# Designing a minibinder for a pyridoxamine 5'-phosphate oxidase family protein

The target is a pyridoxamine 5'-phosphate oxidase family protein from Paraglaciecola sp.

Target sequence: MYTSSFRASIFYTKTDNRIAEGGPAMAQFSSLDHNFFACISGLLVKETNQEVINRYWSKPVEAWYEKGRDDRSLLMMRFELKSAEMWAVAPSVVEMLKLTSGSTISPAEMGGHQKIAF

Starting binder: LRIYVLIRERDGRLEVEVFIEVDLDDFEFEFTFNFFFGGRWRNVRVRSRPRRDGDRRRYRVRARAVVR

The two are predicted to dock like this:
């Protein structure tokens, strides 16, 4: 038995092709059955922690970088979450909680409109 | 929820790979990436099935855009 499908979109804007400087970004998640929507605001920031780069290092990534992890063109960015706004019909409250990874949500806001800060 | 973006610009191409860690069960994802680059909006659409990676569901999505 399959559950509802989700659509995710990521928005990141730079006006001078200086992508590595980072800046405001937003991620949207919505279910195709229209029972859940989330807008997550934050920043894309350059990630310099080698442990994170190693965590996601894989054969496809390795094929793109001739000098491996020392390649100067390597740019890993972390989406630093600042806030989220979510809307859910009642059976989608579980998805709301799972998306926040258990962040505190007011019981009065379950099954409706919810804002959280990270 | 964790989102990381690996970005490479080479020879006028912008290549993007997205790593999302989220605790969702029994989902199919459709990922649509919209970004403004080089004065133009770009849209990349990728459909993915959930794949477990380690202790959390981790979804790998690769997106590619050409900037000219």
């Amino acid at each position: 038995m399959y559950t509802s499908s989700f659509r995710a979109s990521i928005f990141y804007t730079k006006t001078d092709n200086r992508i590595a400087e980072g800046g405001p970004a937003m991620a949207q998640f919505s279910s195709l059955d229209h029972n859940f929507f989330a807008c997550i605001s934050g920043l894309l920031v350059k990630e310099t922690n080698q442990e994170v780069i190693n965590r996601y290092w894989s054969k496809p990534v390795e094929a793109w970088y001739e000098k491996g992890r020392d390649d100067r063109s390597l740019l890993m960015m972390r989406f630093e979450l600042k806030s989220a706004e979510m809307w859910a019909v009642a059976p989608s409250v579980v998805e709301m909680l799972k998306l926040t990874s258990g962040s505190t949500i007011s019981p009065a806001e379950m099954g409706g409109h919810q804002k959280i800060a990270f | 929820l964790r989102i990381y973006v690996l970005i490479r610009e080479r020879d006028g191409r912008l290549e993007v790979e997205v790593f999302i860690e989220v605790d969702l069960d029994d989902f199919e994802f459709e990922f649509t990436f919209n970004f403004f680059f080089g004065g133009r909006w770009r849209n990349v659409r990728v459909r993915s099935r959930p794949r477990r990676d380690g202790d959390r569901r981790r979804y790998r999505v690769r997106a590619r855009a050409v900037v000219r």

All structures and binding outcomes here are computed, not measured.

## Mutant 1

Binder R10, in strand 1, only grazes target W64. Is R10L positive, negative or null for affinity?

Result: Null, by prediction, so the starting design stays. Leucine makes no lasting contact, suggesting this position contributes little in this pose.

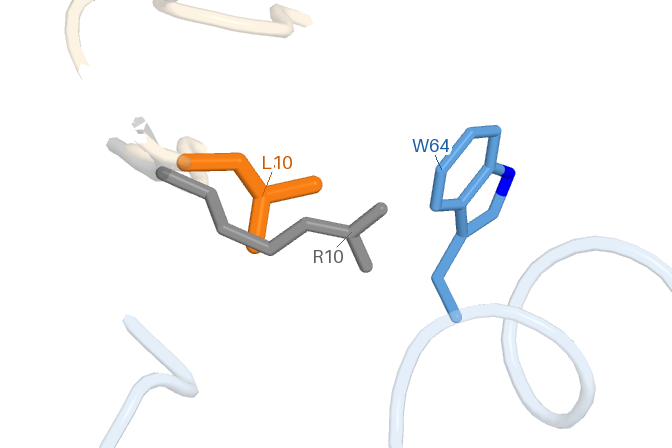
R10L near target W64, with the old side chain gray, the new one orange and target residues blue. The close-ups each come from a single predicted structure, whose polar contacts are dashed; the text counts only contacts that most of the models share.

## Mutant 2

Binder loop residues L1 and L24 touch target F29/L99 and K98, respectively; strand residues E15 and F33 touch target W64 and I10. Should you expect L1G, E15Y, L24M and F33L to boost binding?

Result: No, expect a steep decline. No reliable pose emerges. Glycine may forfeit hydrophobic packing, but no edit is isolated.

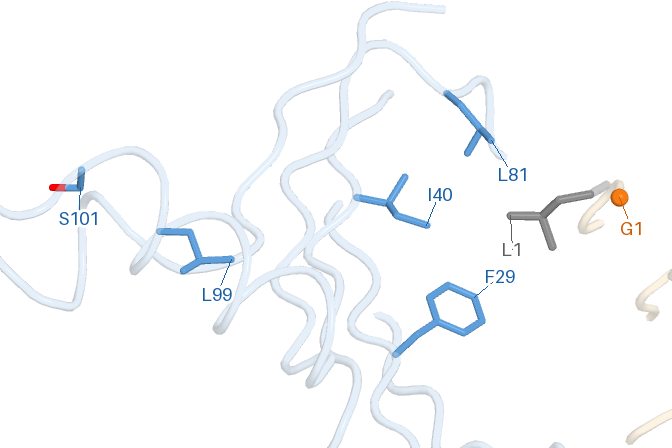
L1G among target F29, I40, L81 and L99.

## Mutant 3

Binder loop residue D25 forms a salt bridge with target K98. Should D25L go into affinity maturation?

Result: No; it is predicted to undermine binding. The pose becomes uncertain, plausibly because leucine cannot pair with lysine's charge.

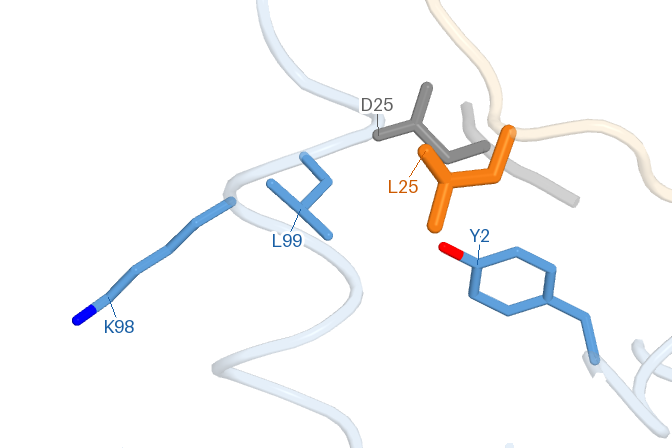
D25L near target Y2, K98 and L99.

## Mutant 4

Binder E21, in strand 2, pairs with target R55 and hydrogen-bonds to target Y56; loop residue R49 has no regular partner. Does the E21H, R49W variant show enhanced affinity over the best design so far?

Result: No, predicted affinity is diminished. The pose is unresolved, though losing glutamate's negative charge could explain the decline.

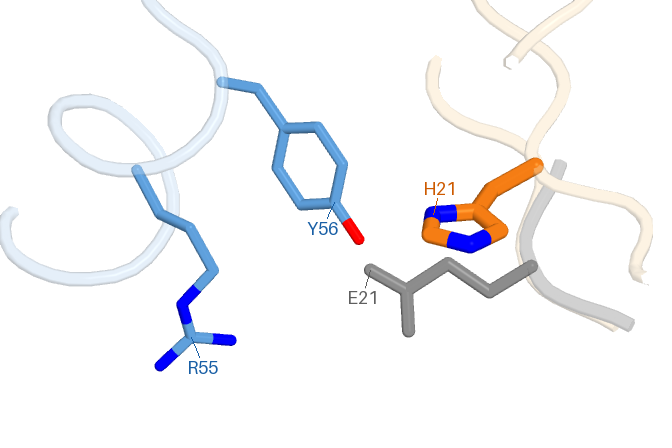
E21H beside target R55 and Y56.

## Mutant 5

Binder L1 rests against target F29 and L99, while V5, in strand 1, pairs backbones with target M77. Are L1I and V5I together positive, negative or null?

Result: Negative, by prediction. I5 keeps the backbone pairing, but I1 moves to target T100. Leaving the hydrophobic patch may be the cost.

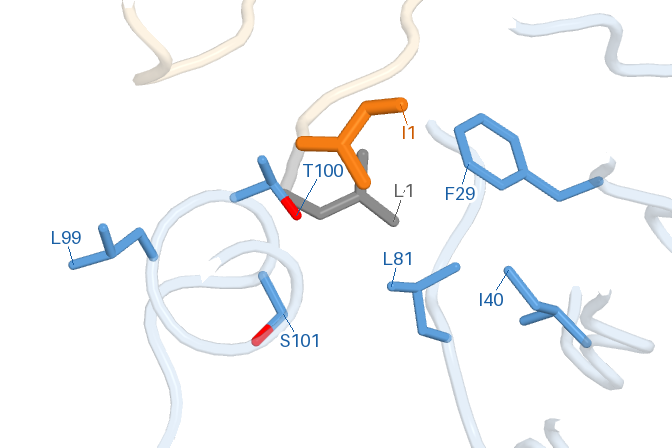
L1I near target F29, L99 and T100.

## Mutant 6

Binder E17, in strand 2, brushes target V61. The backbones of E28 and T32 (strand 3) and G38 (loop) bond to target F6, A8 and N17, respectively. Should you expect E17T, E28S, T32D and G38R to boost binding?

Result: Yes, a boost is predicted, and all four edits carry forward. T17 meets target W64 and hydrogen-bonds to target Y65. S28 and D32 extend the backbone pairing to target S4 and I10, while R38 keeps glycine's bond. The added hydrogen bonding may help, but credit cannot be divided.

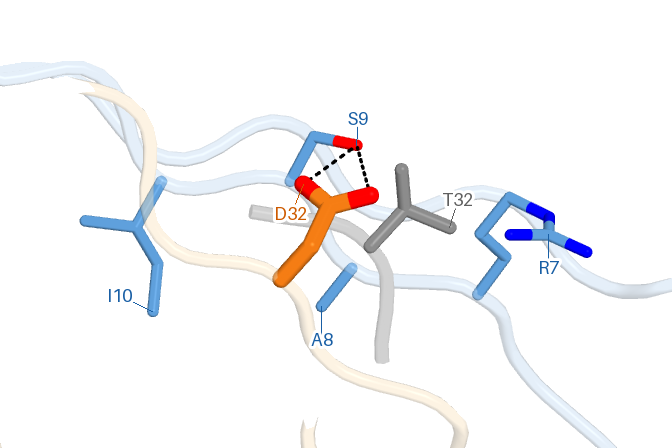
T32D alongside target R7, A8, S9 and I10.

## Mutant 7

Binder R62, in strand 5, lies against target P60 and W64. Should R62Y go into affinity maturation?

Result: Optional; modelled binding seems unaffected, and the edit is left out. Tyrosine keeps the same partners, so its ring apparently substitutes for arginine's long side chain.

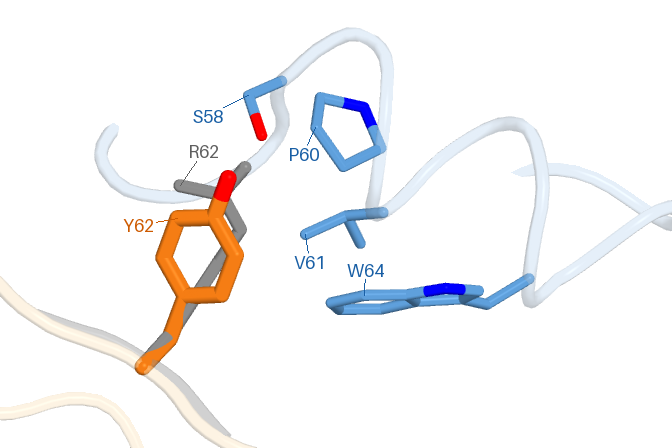
R62Y beside target P60 and W64.

## Mutant 8

Binder N34, in strand 3, bonds to the backbone of target I10 and Y12 and touches target F11. Does N34L enhance affinity over the best design so far?

Result: Yes, predicted affinity is enhanced, and N34L is kept. The pose changes: L34 now pairs backbones with target P24 and rests against it, while L1 gains target L81 and V5 gains target L44. Replacing a polar amide with leucine seems to favor a different strand pairing with more hydrophobic packing.

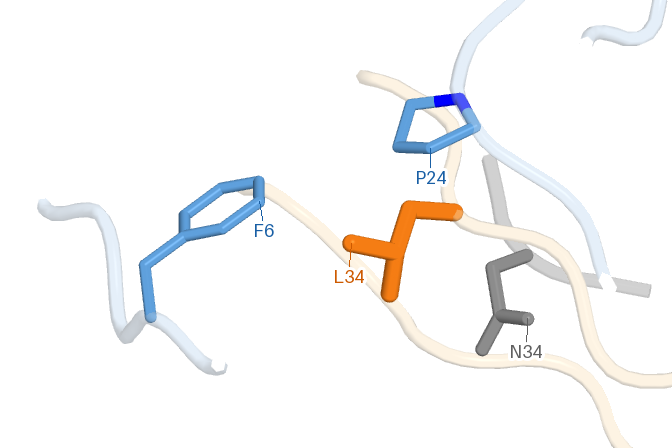
N34L with target F6 and P24, the old binder overlaid on the new pose.

## Mutant 9

Binder E21 still engages target R55 and Y56. F31, in strand 3, nestles among target A25, M26, A27, L44 and F79. How would you rate E21W with F31V: positive, negative or null?

Result: Strongly negative, by prediction. The binder repositions, V31 meets target A8 and I10, and W21 retains only packing against target Y56. Losing the salt bridge and shrinking a well-packed side chain may both matter.

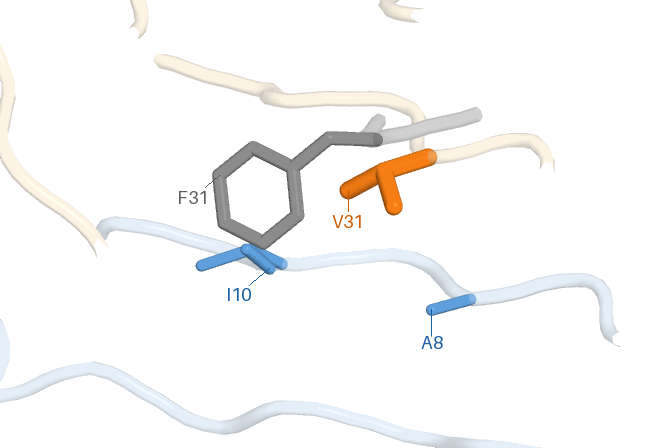
F31V with target A8 and I10, the old binder overlaid on the new pose.

## Mutant 10

Binder R8, in strand 1, forms a salt bridge with target E66. F27 touches target F29, R38 skims target D16, and R58 sits against target R55. Should you expect R8K, F27M, R38H and R58Y to boost binding?

Result: No, expect a large decline. In an altered pose, K8 pairs with target D71, M27 adds target F6, and Y58 moves to target P60. Any relief from separating the two arginines is apparently outweighed.

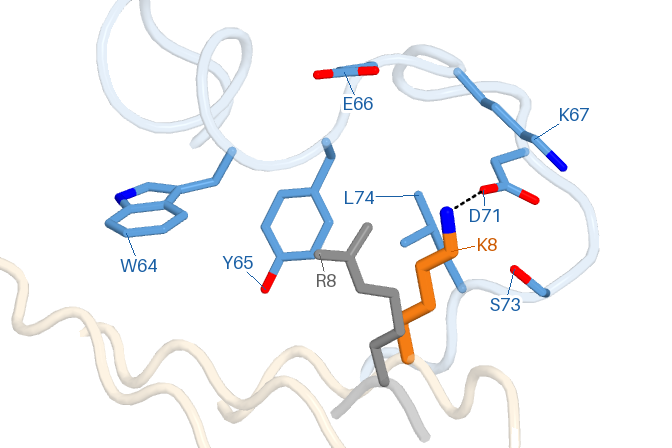
R8K near target Y65, E66, D71 and L74.

## Mutant 11

Binder E15, in strand 2, hardly reaches target W64 and Y65; R64, in strand 5, has no stable contact. Should E15L and R64E go into affinity maturation?

Result: Yes; together they are predicted to boost binding, and both carry forward. L15 packs against target W64 and Y65, and binder E64 also meets target W64. Leucine plausibly suits these aromatic rings better than a carboxylate, though neither edit is tested alone.

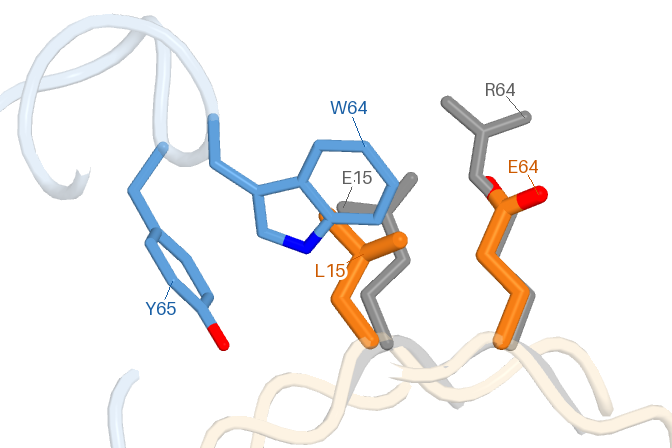
E15L and R64E beside target W64 and Y65.

## Mutant 12

Binder V16 grazes target Y65, and L24 touches target F29 and E95. F36 and R38 pair backbones with target R18 and D16, respectively. Does the V16I, L24K, F36L, R38K variant show enhanced affinity?

Result: No, computed affinity is greatly diminished. K24 loses its partners, and L36 gives up target R18 for target D16. Weaker packing and frayed pairing at the end of strand 3 are possible causes.

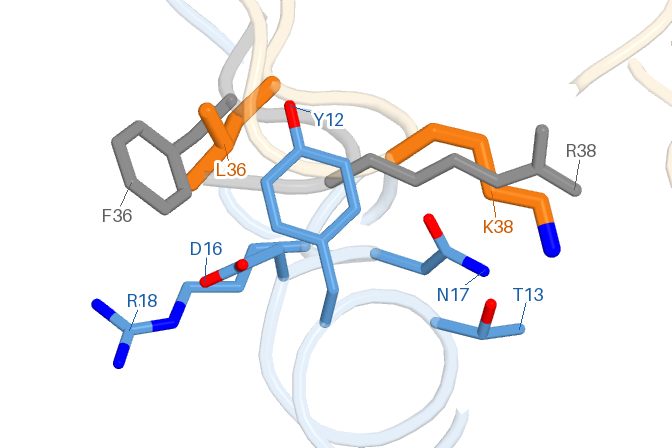
F36L and R38K near target D16, N17 and R18.

## Mutant 13

Binder I3, in strand 1, packs against target F79 and pairs with its backbone. Is I3L positive, negative or null?

Result: Strongly negative, by prediction. L3 keeps these contacts, so they do not explain the drop. The pose moves, however, and V5 loses target L44. Isoleucine's beta branching, which favors strands, may help hold the arrangement.

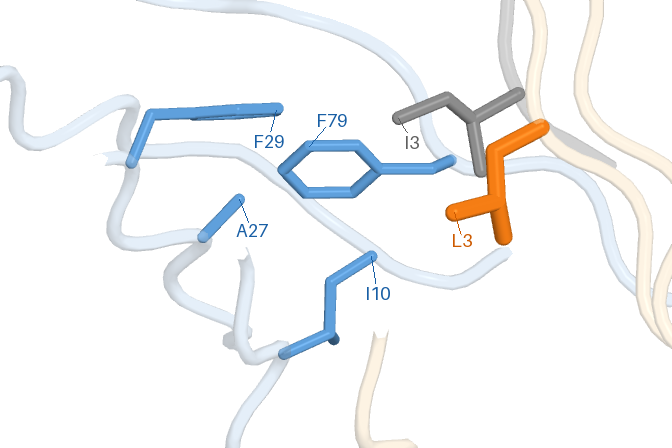
I3L among target I10, A27, F29 and F79.

## Mutant 14

Binder L1 sits among target F29, I40, L81 and L99. V5 touches target L44, F37 target N17 and I19, and E64 target W64. Should you expect L1M, V5L, F37L and E64R to boost binding?

Result: No, expect a sharp decline. The binder shifts, M1 loses target L81, and L37 loses target I19. Side-chain shape may matter here beyond hydrophobicity alone.

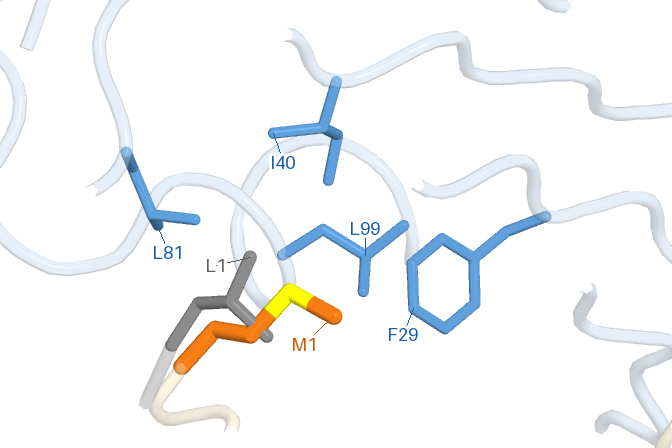
L1M among target F29, I40, L81 and L99.

## Mutant 15

Binder L6, in strand 1, touches target Y65, L74 and M76, and L15 covers target W64 and Y65. Loop residue R38 bonds to target D16, which G39 brushes. Should L6V, L15E, R38G and G39S go into affinity maturation?

Result: No; they are predicted to undermine binding severely. With no dependable pose, reduced packing around target Y65 is only a guess at the cause.

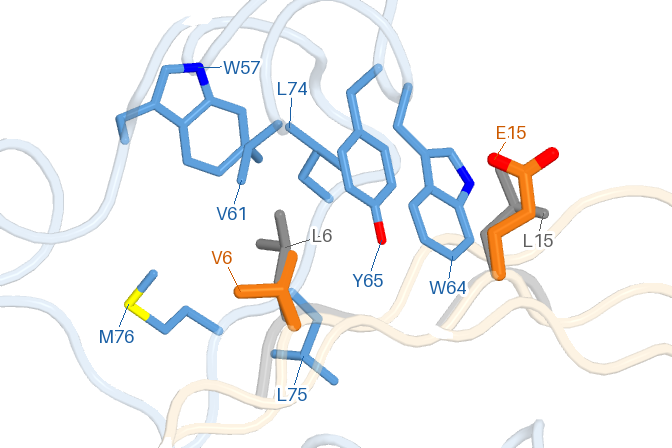
L6V and L15E near target W64, Y65, L74 and M76.

## Mutant 16

Along strand 3 and the following loop, binder S28, D32, L34 and R38 pair backbones with target S30, M26, P24 and D16, respectively. Do S28D, D32T, L34P and R38G enhance affinity over the best design so far?

Result: No, predicted affinity is much diminished. These pairings vanish as the pose changes. Proline lacks the backbone NH used in strand pairing, making it a likely contributor.

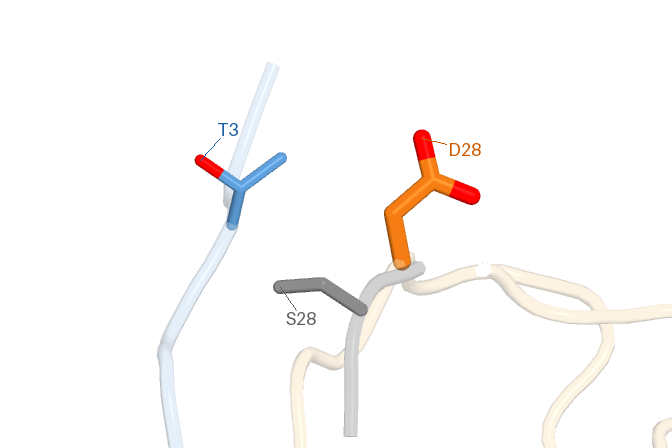
S28D with target T3, the old binder overlaid on the new pose.

## Mutant 17

Binder Y4, in strand 1, lies among target E47, V52, Y56, M76 and R78. V22 touches target F29, L34 target P24, and F37 target N17 and I19. Are Y4M, V22L, L34M and F37S together positive, negative or null?

Result: Strongly negative, by prediction. In a rearranged complex, M4 loses target V52, L22 moves to target L99, M34 pairs with target Y12, and S37 makes little contact. Removing the aromatic rings may loosen the fit.

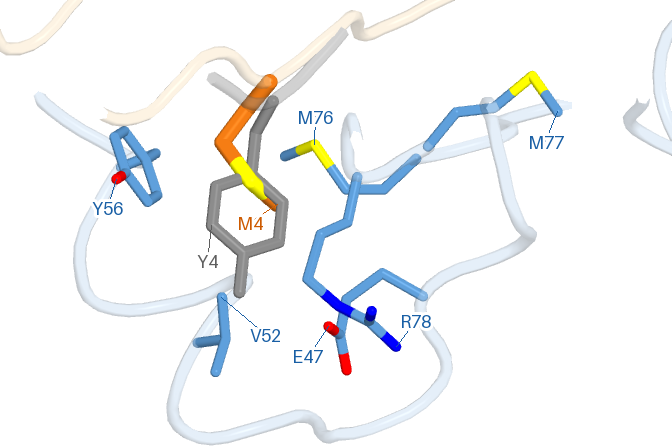
Y4M among target E47, V52, Y56, M76 and R78.

## Mutant 18

Binder V5 touches target L44, L15 target W64 and Y65, L24 target F29 and E95, and F35 target I19. Should you expect V5M, L15W, L24M and F35H to boost binding?

Result: No, expect a large decline. The pose moves: W15 loses target Y65, M24 turns to target F6 and K98, and H35 leaves target I19. Added bulk and a more polar ring may fit these surfaces poorly.

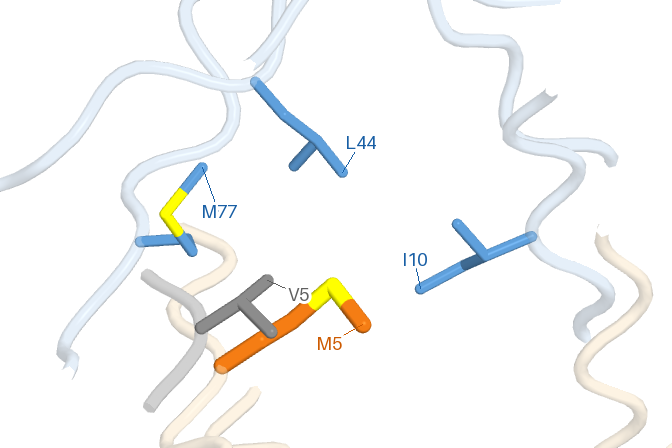
V5M near target I10, L44 and M77.

## Mutant 19

Binder T17 packs against and hydrogen-bonds to target Y65, while binder E64 touches target W64. Should T17D and E64R go into affinity maturation?

Result: No; they are predicted to undermine binding. Both positions keep their partners, so local contacts offer little explanation. Elsewhere, binder R8 trades target E66 for target D71 and approaches target K67, whose like charge may repel it.

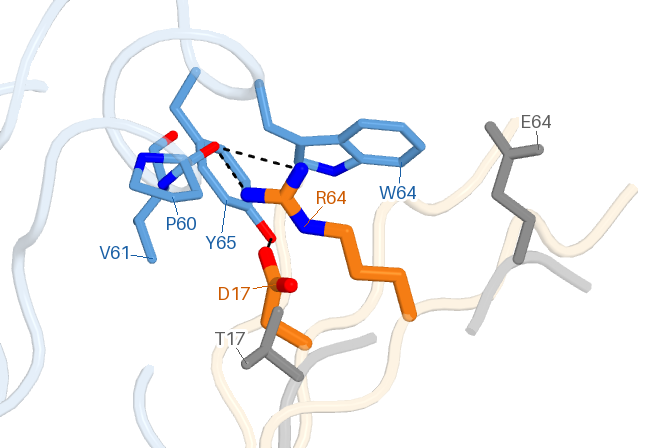
T17D and E64R near target P60, W64 and Y65.

## The overall best design

Mutant 11 is the best, with predicted binding far better than the starting design's. It carries E15L, E17T, E28S, T32D, N34L, G38R and R64E.

Final binder: LRIYVLIRERDGRLLVTVFIEVDLDDFSFEFDFLFFFRGRWRNVRVRSRPRRDGDRRRYRVRAEAVVR

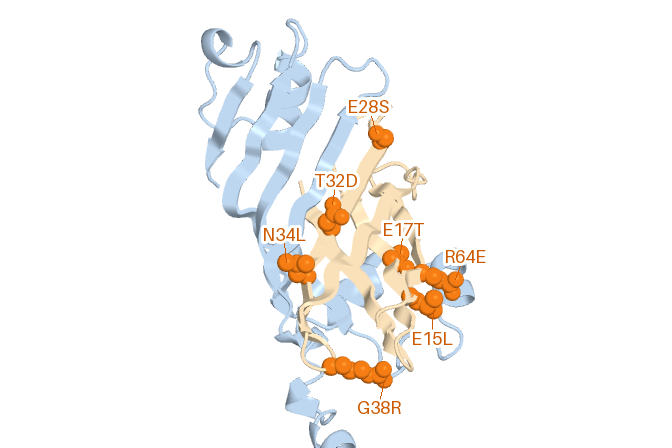
The final complex, with the target pale blue, the binder pale orange and changed side chains as orange spheres.

## What this target wants

The predictions favor backbone pairing supported by closely fitted hydrophobic side chains. Binder strand 1 pairs with target L75, M77 and F79, and strand 3 with target P24 through S30. Single edits support leucine over asparagine at binder position 34 and isoleucine over leucine at position 3.

Contacts and combined edits suggest the rest: leucine at binder positions 1, 6 and 24, compact valine at 5, and aromatic rings at 4, 31 and 35 through 37. Binder L15 and T17 suit the aromatic patch at target W64 and Y65, while acidic E21 and basic R8 complement target R55 and E66.

The predictions disfavor variants that put proline in strand 3, shrink the aromatic anchors or remove the charge at position 21. Even conservative swaps deserve caution, especially when they draw the binder back toward target F6 through Y12.